# Nanobody edits against a bacterial hemerythrin-like domain-containing protein

Target, a bacterial hemerythrin-like domain-containing protein: MPLIEWDENFSVNIDRIDREHRKLIGLINQLHEAMLEQKAQKAMTAIVTEMVDYAQTHFATEELYMEEFRYPDLDLHRVEHQKFIEKTDELRKRVSQGEFVLSLEVMRFLRDWLKGHILGTDKKYAPFLNENGIT

Starting nanobody, numbered sequentially along its chain: EVQLVESGGGLVQAGGSLRLSCAASGFTFSDSDMDWYRQAPGKQRVVVASINSRGPLVYSNSVKGRFTISRDNAKNTVYLQMNSLKPEDTAVYYCAAADPRDDELRNLYWGQGTQVTVSS

Folding the sequences together gives this model.
Amino acid sequence: MPLIEWDENFSVNIDRIDREHRKLIGLINQLHEAMLEQKAQKAMTAIVTEMVDYAQTHFATEELYMEEFRYPDLDLHRVEHQKFIEKTDELRKRVSQGEFVLSLEVMRFLRDWLKGHILGTDKKYAPFLNENGIT
Amino acid sequence: EVQLVESGGGLVQAGGSLRLSCAASGFTFSDSDMDWYRQAPGKQRVVVASINSRGPLVYSNSVKGRFTISRDNAKNTVYLQMNSLKPEDTAVYYCAAADPRDDELRNLYWGQGTQVTVSS
Repeated sequence: MPLIEWDENFSVNIDRIDREHRKLIGLINQLHEAMLEQKAQKAMTAIVTEMVDYAQTHFATEELYMEEFRYPDLDLHRVEHQKFIEKTDELRKRVSQGEFVLSLEVMRFLRDWLKGHILGTDKKYAPFLNENGIT
Repeated sequence: EVQLVESGGGLVQAGGSLRLSCAASGFTFSDSDMDWYRQAPGKQRVVVASINSRGPLVYSNSVKGRFTISRDNAKNTVYLQMNSLKPEDTAVYYCAAADPRDDELRNLYWGQGTQVTVSS
């Protein structure tokens, strides 16, 4: 059973962003499955690294769109992005150094953060960007 | 195997122009989202221009009005026309691709980069 199941409520009505959200959800689900299957540390490091890298580029895309169209709350949105990147980059480093830091608590954090961010904070920019022709 | 190969970088005087190219292979180019990133010495890699498969051209404020991203689906190539270059544009420029139909979780691809140096 996946940790996060995509449904229509996640959509922000922006095709590229919805695709990127689906991929990030998929990477978190893949990490969760690797933890449950007790996969080798190298495999888990690869998944965490890809998740962090993808999150950075995904957030860069969102911030580029918000910047281009001068979304008023861009700075607040960036703070949320930075906090997630800092936490997940720290996780990546510890996993890559061989630490057994993946746990159900960590996976619940990733799940809850991403769901809250998409369903709350990202949803706020959706009408603004849609009105500026981004779909 | 996905490949992205940047070219067209070089040394140019401030106020000059360069045109970067990124040749793509190994995926369905016409469906992809393509971005140009740059990384200045000692700084993080940042996105400067984006072109979706069907959608808008989006630019960072630092390059808007000076840079133009475009694509040629017949040649599987994305371009970055850089005009009115400033010393602050000095960086390694990377193209990046995302294939929306790639069902593998490794769907973010990078080129090797091309150096752009703008002399004052």

All structures here are models, and every effect on binding is estimated from them, with no experimental test.

## The surface around target R16 and its flanks

What happens with D33Q, in the binder's CDR1?

Prediction: The variant is far inferior by the score to the starting design, which remains the incumbent. Binder D33 rests against target R16 and forms salt bridges with both R16 and R19. Glutamine can hydrogen bond but has no charge to offer these arginines, which may be why the variant finds no reliable binding pose.

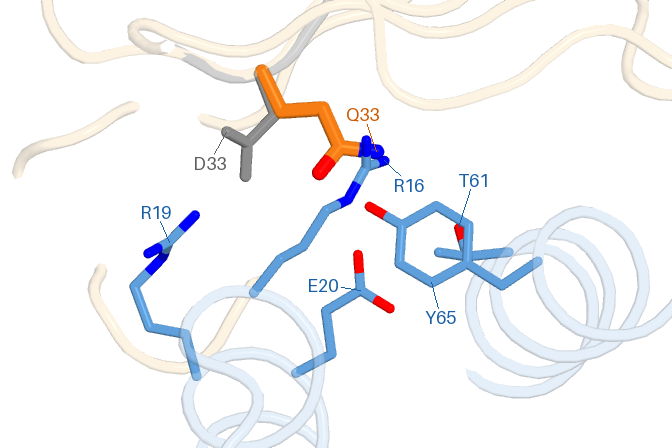
D33Q, laid onto the earlier pose near target R16, R19 and E20, with the old side chain gray, the new one orange and target residues blue. Here and below, any dashes link polar atoms that lie close in one sampled model; the text follows the consensus of the predictions, so the two can differ.

How does D33Q/R106I fare, adding an edit in CDR3?

Prediction: This pair is also far inferior by the score. Binder R106 lies against target E50, holding it through a salt bridge and a backbone hydrogen bond. Isoleucine cannot form that bridge, and the variant cannot be placed with confidence. Since D33Q alone does similar damage, the cost of R106I is unknown.

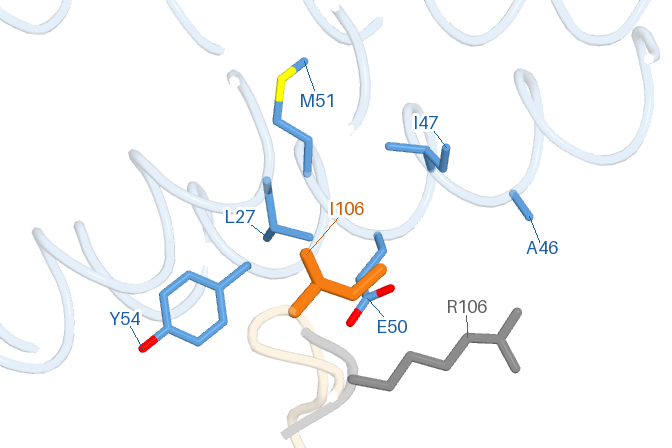
R106I, laid onto the earlier pose near target I47, E50 and Y54.

What does V58K do in CDR2?

Prediction: By the score, it is far inferior to the incumbent. Binder V58 nestles against target L64, Y65 and E68, whereas the lysine variant has no dependable pose. Lysine might in principle pair with E68, but its long, charged side chain probably suits the nonpolar L64 and Y65 surface poorly.

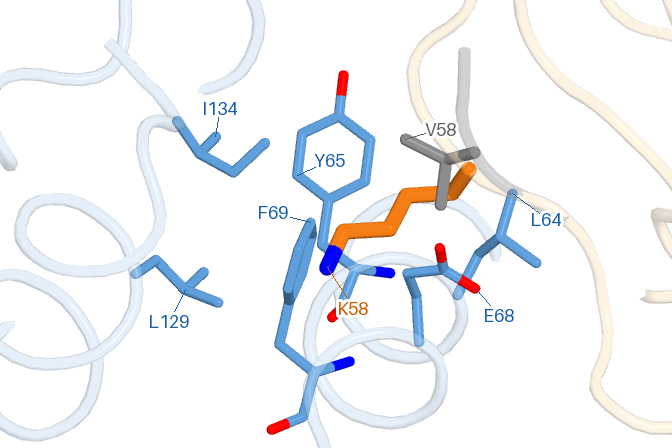
V58K, laid onto the earlier pose beside target L64, Y65 and E68.

What follows from D35Q/N52W, spanning CDR1 and CDR2?

Prediction: The result is far inferior by the score. Binder D35 forms a salt bridge with target R16, and binder N52 hydrogen bonds to target R16 and Y65. After the edits, the binding arrangement is uncertain. Lost charge, added bulk beside the same arginine, or both could be responsible.

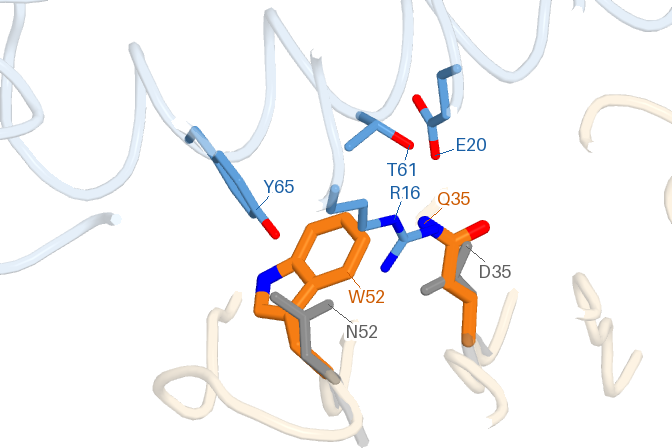
D35Q/N52W, laid onto the earlier pose around target R16, E20, T61 and Y65.

How does Y59H/N107L, in CDR2 and CDR3, compare?

Prediction: It proves far inferior by the score. Binder Y59 only grazes target L64 and E68, and binder N107 only brushes target E50 and Y54, yet the variant has no trustworthy pose. These light contacts do not explain so large a loss.

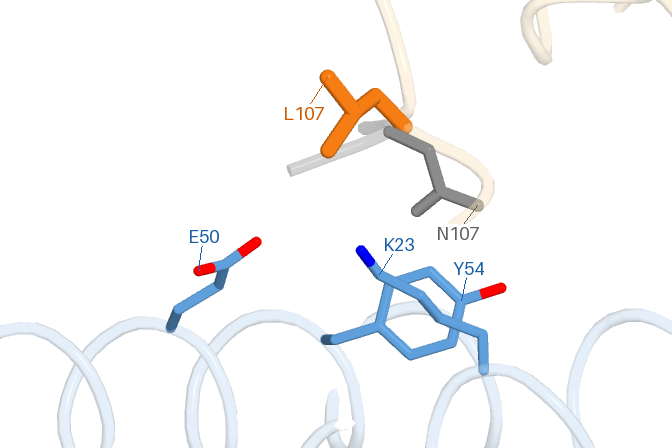
N107L near target K23, E50 and Y54.

What is the effect of S50T in CDR2?

Prediction: Threonine is inferior by the score. Binder S50 hydrogen bonds to target R16, while T50 instead leans on target L64. The hydroxyl is still there, but the added methyl may turn it away from the arginine, and the new nonpolar contact apparently does not compensate.

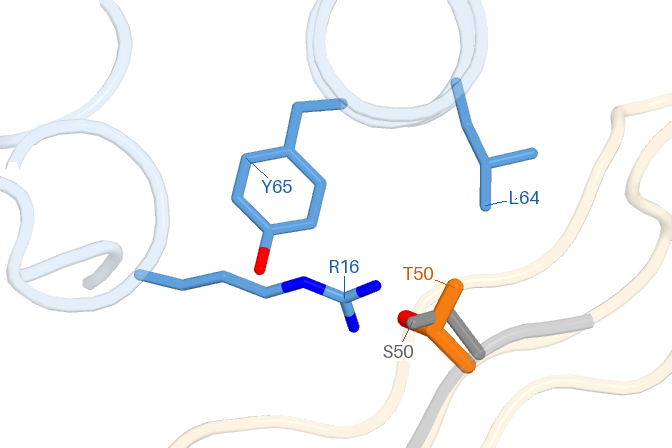
S50T among target R16, L64 and Y65.

What about D35W in CDR1?

Prediction: This edit is far inferior by the score. It removes the carboxylate that pairs with target R16, and no convincing complex emerges. A large, neutral ring probably fits this charged site badly. Both variants that replace D35 fare poorly, consistent with a need for its charge.

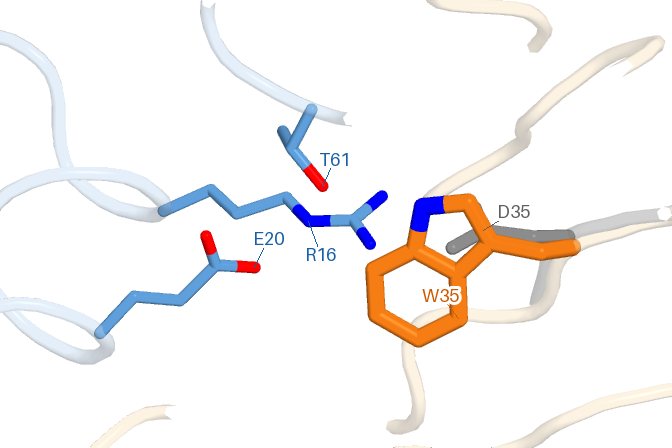
D35W, laid onto the earlier pose near target R16, E20 and T61.

How does an aromatic ring fare in CDR1, with D33Y?

Prediction: By the score, the variant is far inferior, and the starting design is still the incumbent. Tyrosine cannot reproduce the salt bridges from binder D33 to target R16 and R19, and the binder's placement becomes unreliable. With both glutamine and tyrosine failing here, the missing negative charge is the likely common cause.

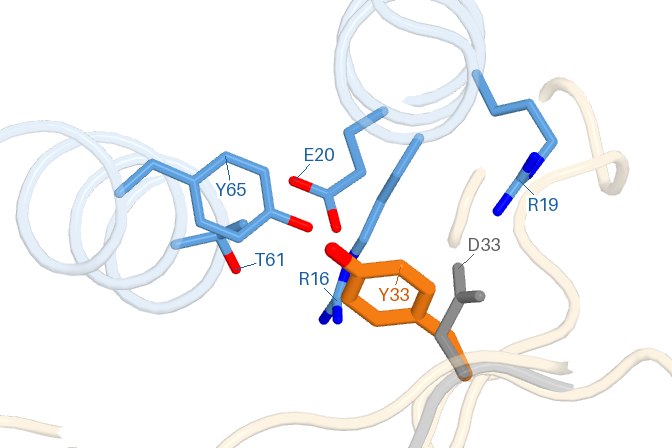
D33Y, laid onto the earlier pose beside target R16, R19 and Y65.

## The helical surfaces at target Y54, L64 and D15

What does L108Y do in CDR3?

Prediction: It is far superior by the score and becomes the incumbent, so L108Y is carried forward. Binder Y108 lies against target Y54 and T57, just as leucine does, and its broader ring may cover them better. Elsewhere, backbone hydrogen bonds appear between binder Y59 and target E68 and between binder N61 and target E67, suggesting that the whole nanobody sits more snugly.

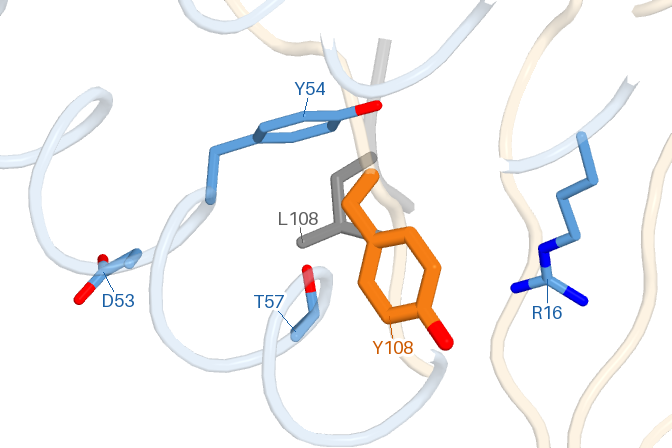
L108Y with target R16, D53, Y54 and T57.

What does a larger side chain do in CDR2, with V58W?

Prediction: The variant is far inferior by the score to the new incumbent. Valine's fit against target L64, Y65 and E68 gives way to an ill-defined pose. Tryptophan and lysine differ in chemistry but are both much larger than valine, so space is probably limited here.

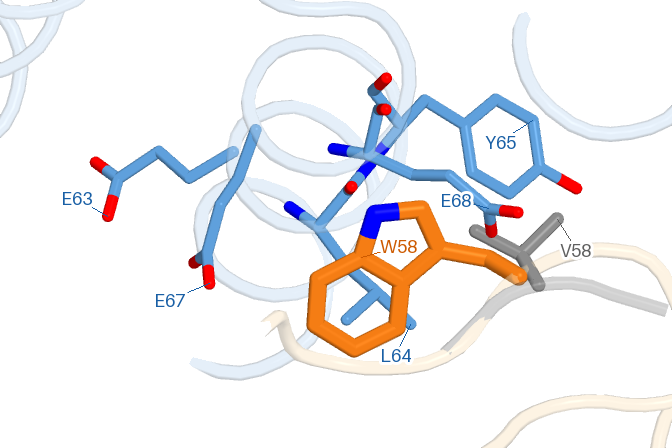
V58W, laid onto the earlier pose near target L64, Y65 and E68.

How does R54Y, also in CDR2, turn out?

Prediction: It comes out far inferior by the score. In the incumbent, binder R54 forms a salt bridge with target D15. Y54 makes no lasting contact with the target, and the nanobody adopts a different pose. The charge pair may help to set the binder's orientation.

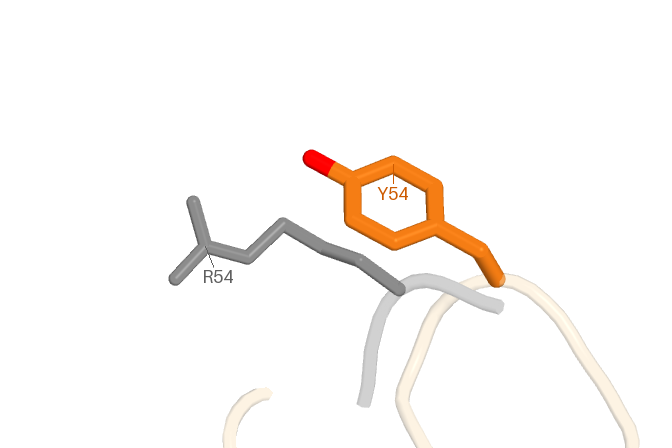
R54Y, with the old binder laid onto the new pose and no target residue close enough to draw.

## CDR2 and the target's C-terminal tail

What happens with P56R/P100M, replacing prolines in CDR2 and CDR3?

Prediction: Together they are inferior by the score. Binder P56 touches target I134. R56 keeps that contact, adds target G133 and hydrogen bonds to the backbone of target N132. Binder M100 reaches target R19, where P100 has no stable contact, while binder N52 stops resting on target R16. These mostly added contacts do not account for the decline, and neither edit can be singled out.

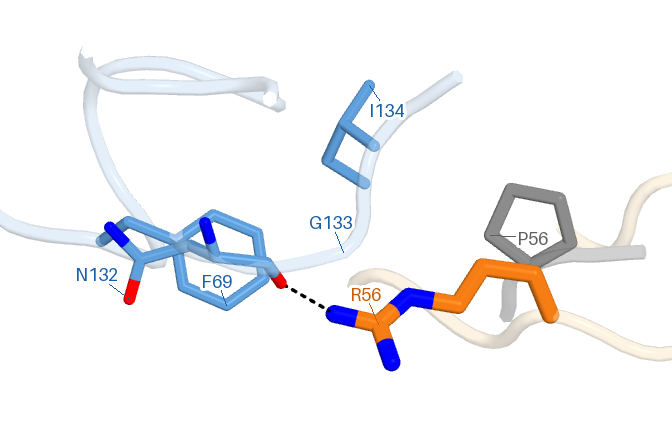
P56R beside target F69, N132, G133 and I134.

And what happens with P56R/L57A, both in CDR2?

Prediction: This pair is superior by the score, and both edits join L108Y in the incumbent. Binder R56 retains proline's contact with target I134 and adds hydrogen bonds to the backbone of target N132 and G133, a natural role for arginine beside an exposed loop. Binder A57, like L57, only skims target E68.

Elsewhere, binder R54 gains a hydrogen bond to the backbone of target T135 and binder P100 settles against target R19, although binder N52 again loses its packing with target R16. A firmer hold on the tail is a plausible reason for the gain, but P56R also appears in an inferior variant, so the credit belongs to the pair.

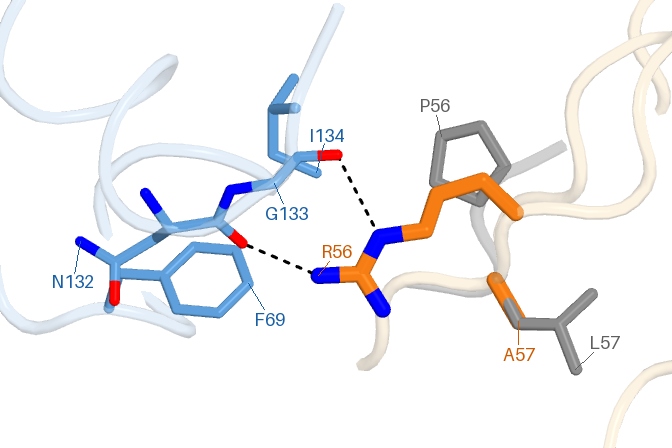
P56R/L57A with target F69, N132, G133 and I134.

How does S50D/R54I, which alters the charge of CDR2, compare?

Prediction: By the score, it is far inferior. Binder S50 hydrogen bonds to target R16, and binder R54 links target D15 with the T135 backbone. The variant has no credible pose. Aspartate might seem a good partner for R16, but isoleucine can make neither of R54's polar bonds. Given the R54Y result, that loss could be enough, leaving the effect of S50D unresolved.

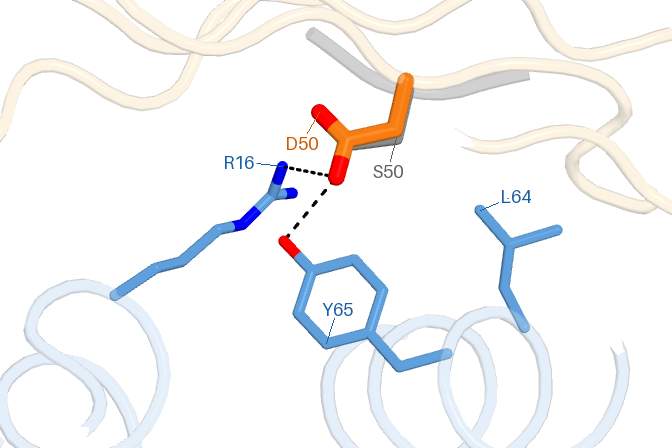
S50D near target R16, L64 and Y65.

What comes of R56Y/Y59A in the same loop?

Prediction: The combination is inferior by the score. Binder Y56 lies against target F69 and I134 but lacks arginine's hydrogen bonds to the tail. Binder A59 loses the backbone hydrogen bond to target E68, keeping only faint contact with it and L64. Packing also lapses between binder K64 and target E68 and between binder P100 and target R19, while binder D33 comes near the like-charged target E20. Either edit could contribute to this apparent loosening.

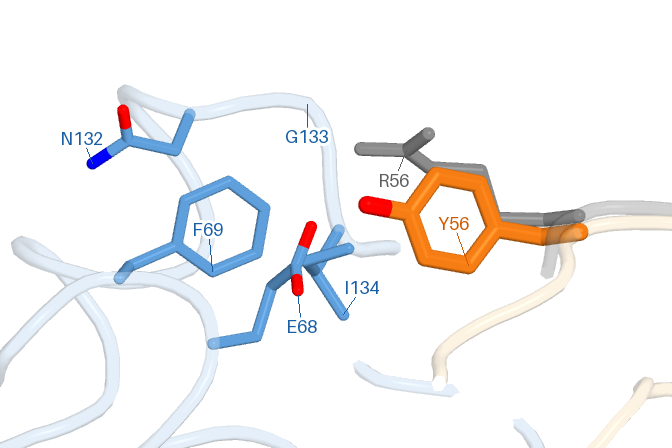
R56Y beside target F69, N132, G133 and I134.

## CDR3 along the target helices

What does a negative charge do in CDR3, with Y108E?

Prediction: Glutamate is far inferior by the score. Binder E108 still touches target T57 but loses tyrosine's contact with target Y54 and sits near target E20, where repulsion is likely. Farther away, binder R54 loses its bonds to target D15 and T135, and binder R56 its packing against target I134. A new hydrogen bond from binder K64 to the backbone of target E68 apparently cannot offset this.

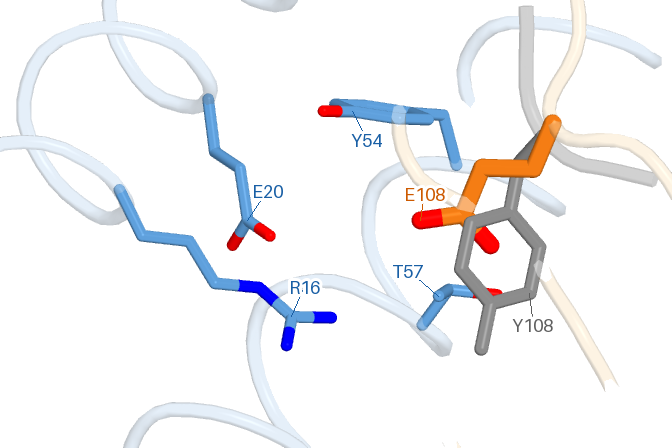
Y108E among target R16, E20, Y54 and T57.

How does a more flexible residue fare in CDR3, with P100G?

Prediction: The variant is about level by the score, and the incumbent keeps P100. Proline rests on target R19, which glycine hardly reaches. Binder D102 gains contact with R19 and a salt bridge to target R22. Against that, binder R106 approaches the like-charged target R16, and binder L105 loses its backbone hydrogen bond to target K23 and its contacts with A46 and I47. The loop seems to rearrange, with gains and losses roughly cancelling.

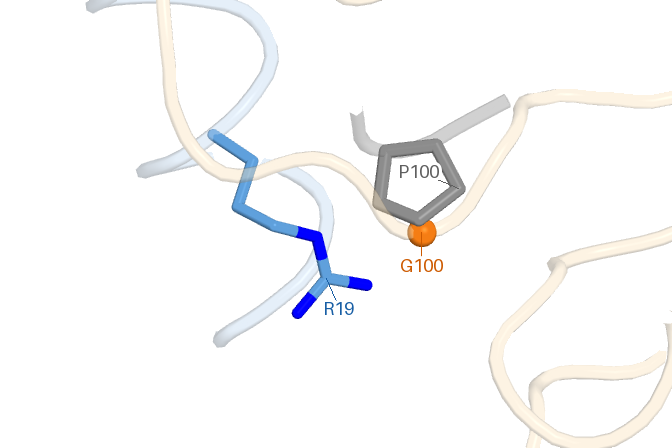
P100G next to target R19.

## The whole interface

The best design carries P56R/L57A/L108Y. It is far superior by the score to the starting nanobody, and its interface is predicted with confidence.

Its sequence: EVQLVESGGGLVQAGGSLRLSCAASGFTFSDSDMDWYRQAPGKQRVVVASINSRGRAVYSNSVKGRFTISRDNAKNTVYLQMNSLKPEDTAVYYCAAADPRDDELRNYYWGQGTQVTVSS

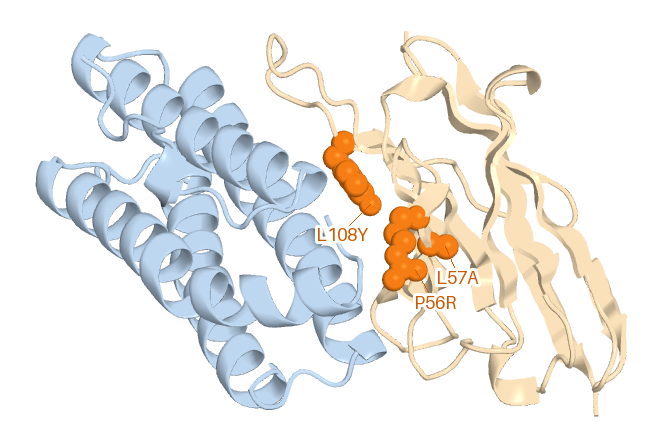
The whole final complex, with the target pale blue, the binder pale orange and the side chains of P56R/L57A/L108Y as orange spheres.

The predictions favor a binder that meets target R16 and R19 with negative charge. Binder D33 pairs with both, D35 pairs with R16, and the small S50 adds a hydrogen bond. Nearby they favor positive charge, with binder R54 reaching target D15 and T135, and R56, when accompanied by A57, bonding to the backbone of the target's tail.

On the helices, the models prefer a compact valine at binder position 58, against target L64 and Y65, and tyrosine over leucine or glutamate at 108, against target Y54 and T57. The modelled interface also keeps salt bridges from binder R106 to target E50 and from binder K64 to target E68, along with packing by binder V47, L105 and W110, though no trial isolates these residues.

The predictions argue against neutralizing binder D33, D35 or R54, enlarging S50 or V58, and placing an acid at 108 near target E20. They also advise care with lightly touching residues such as binder Y59 and N107, whose joint replacement costs far more than their contacts suggest.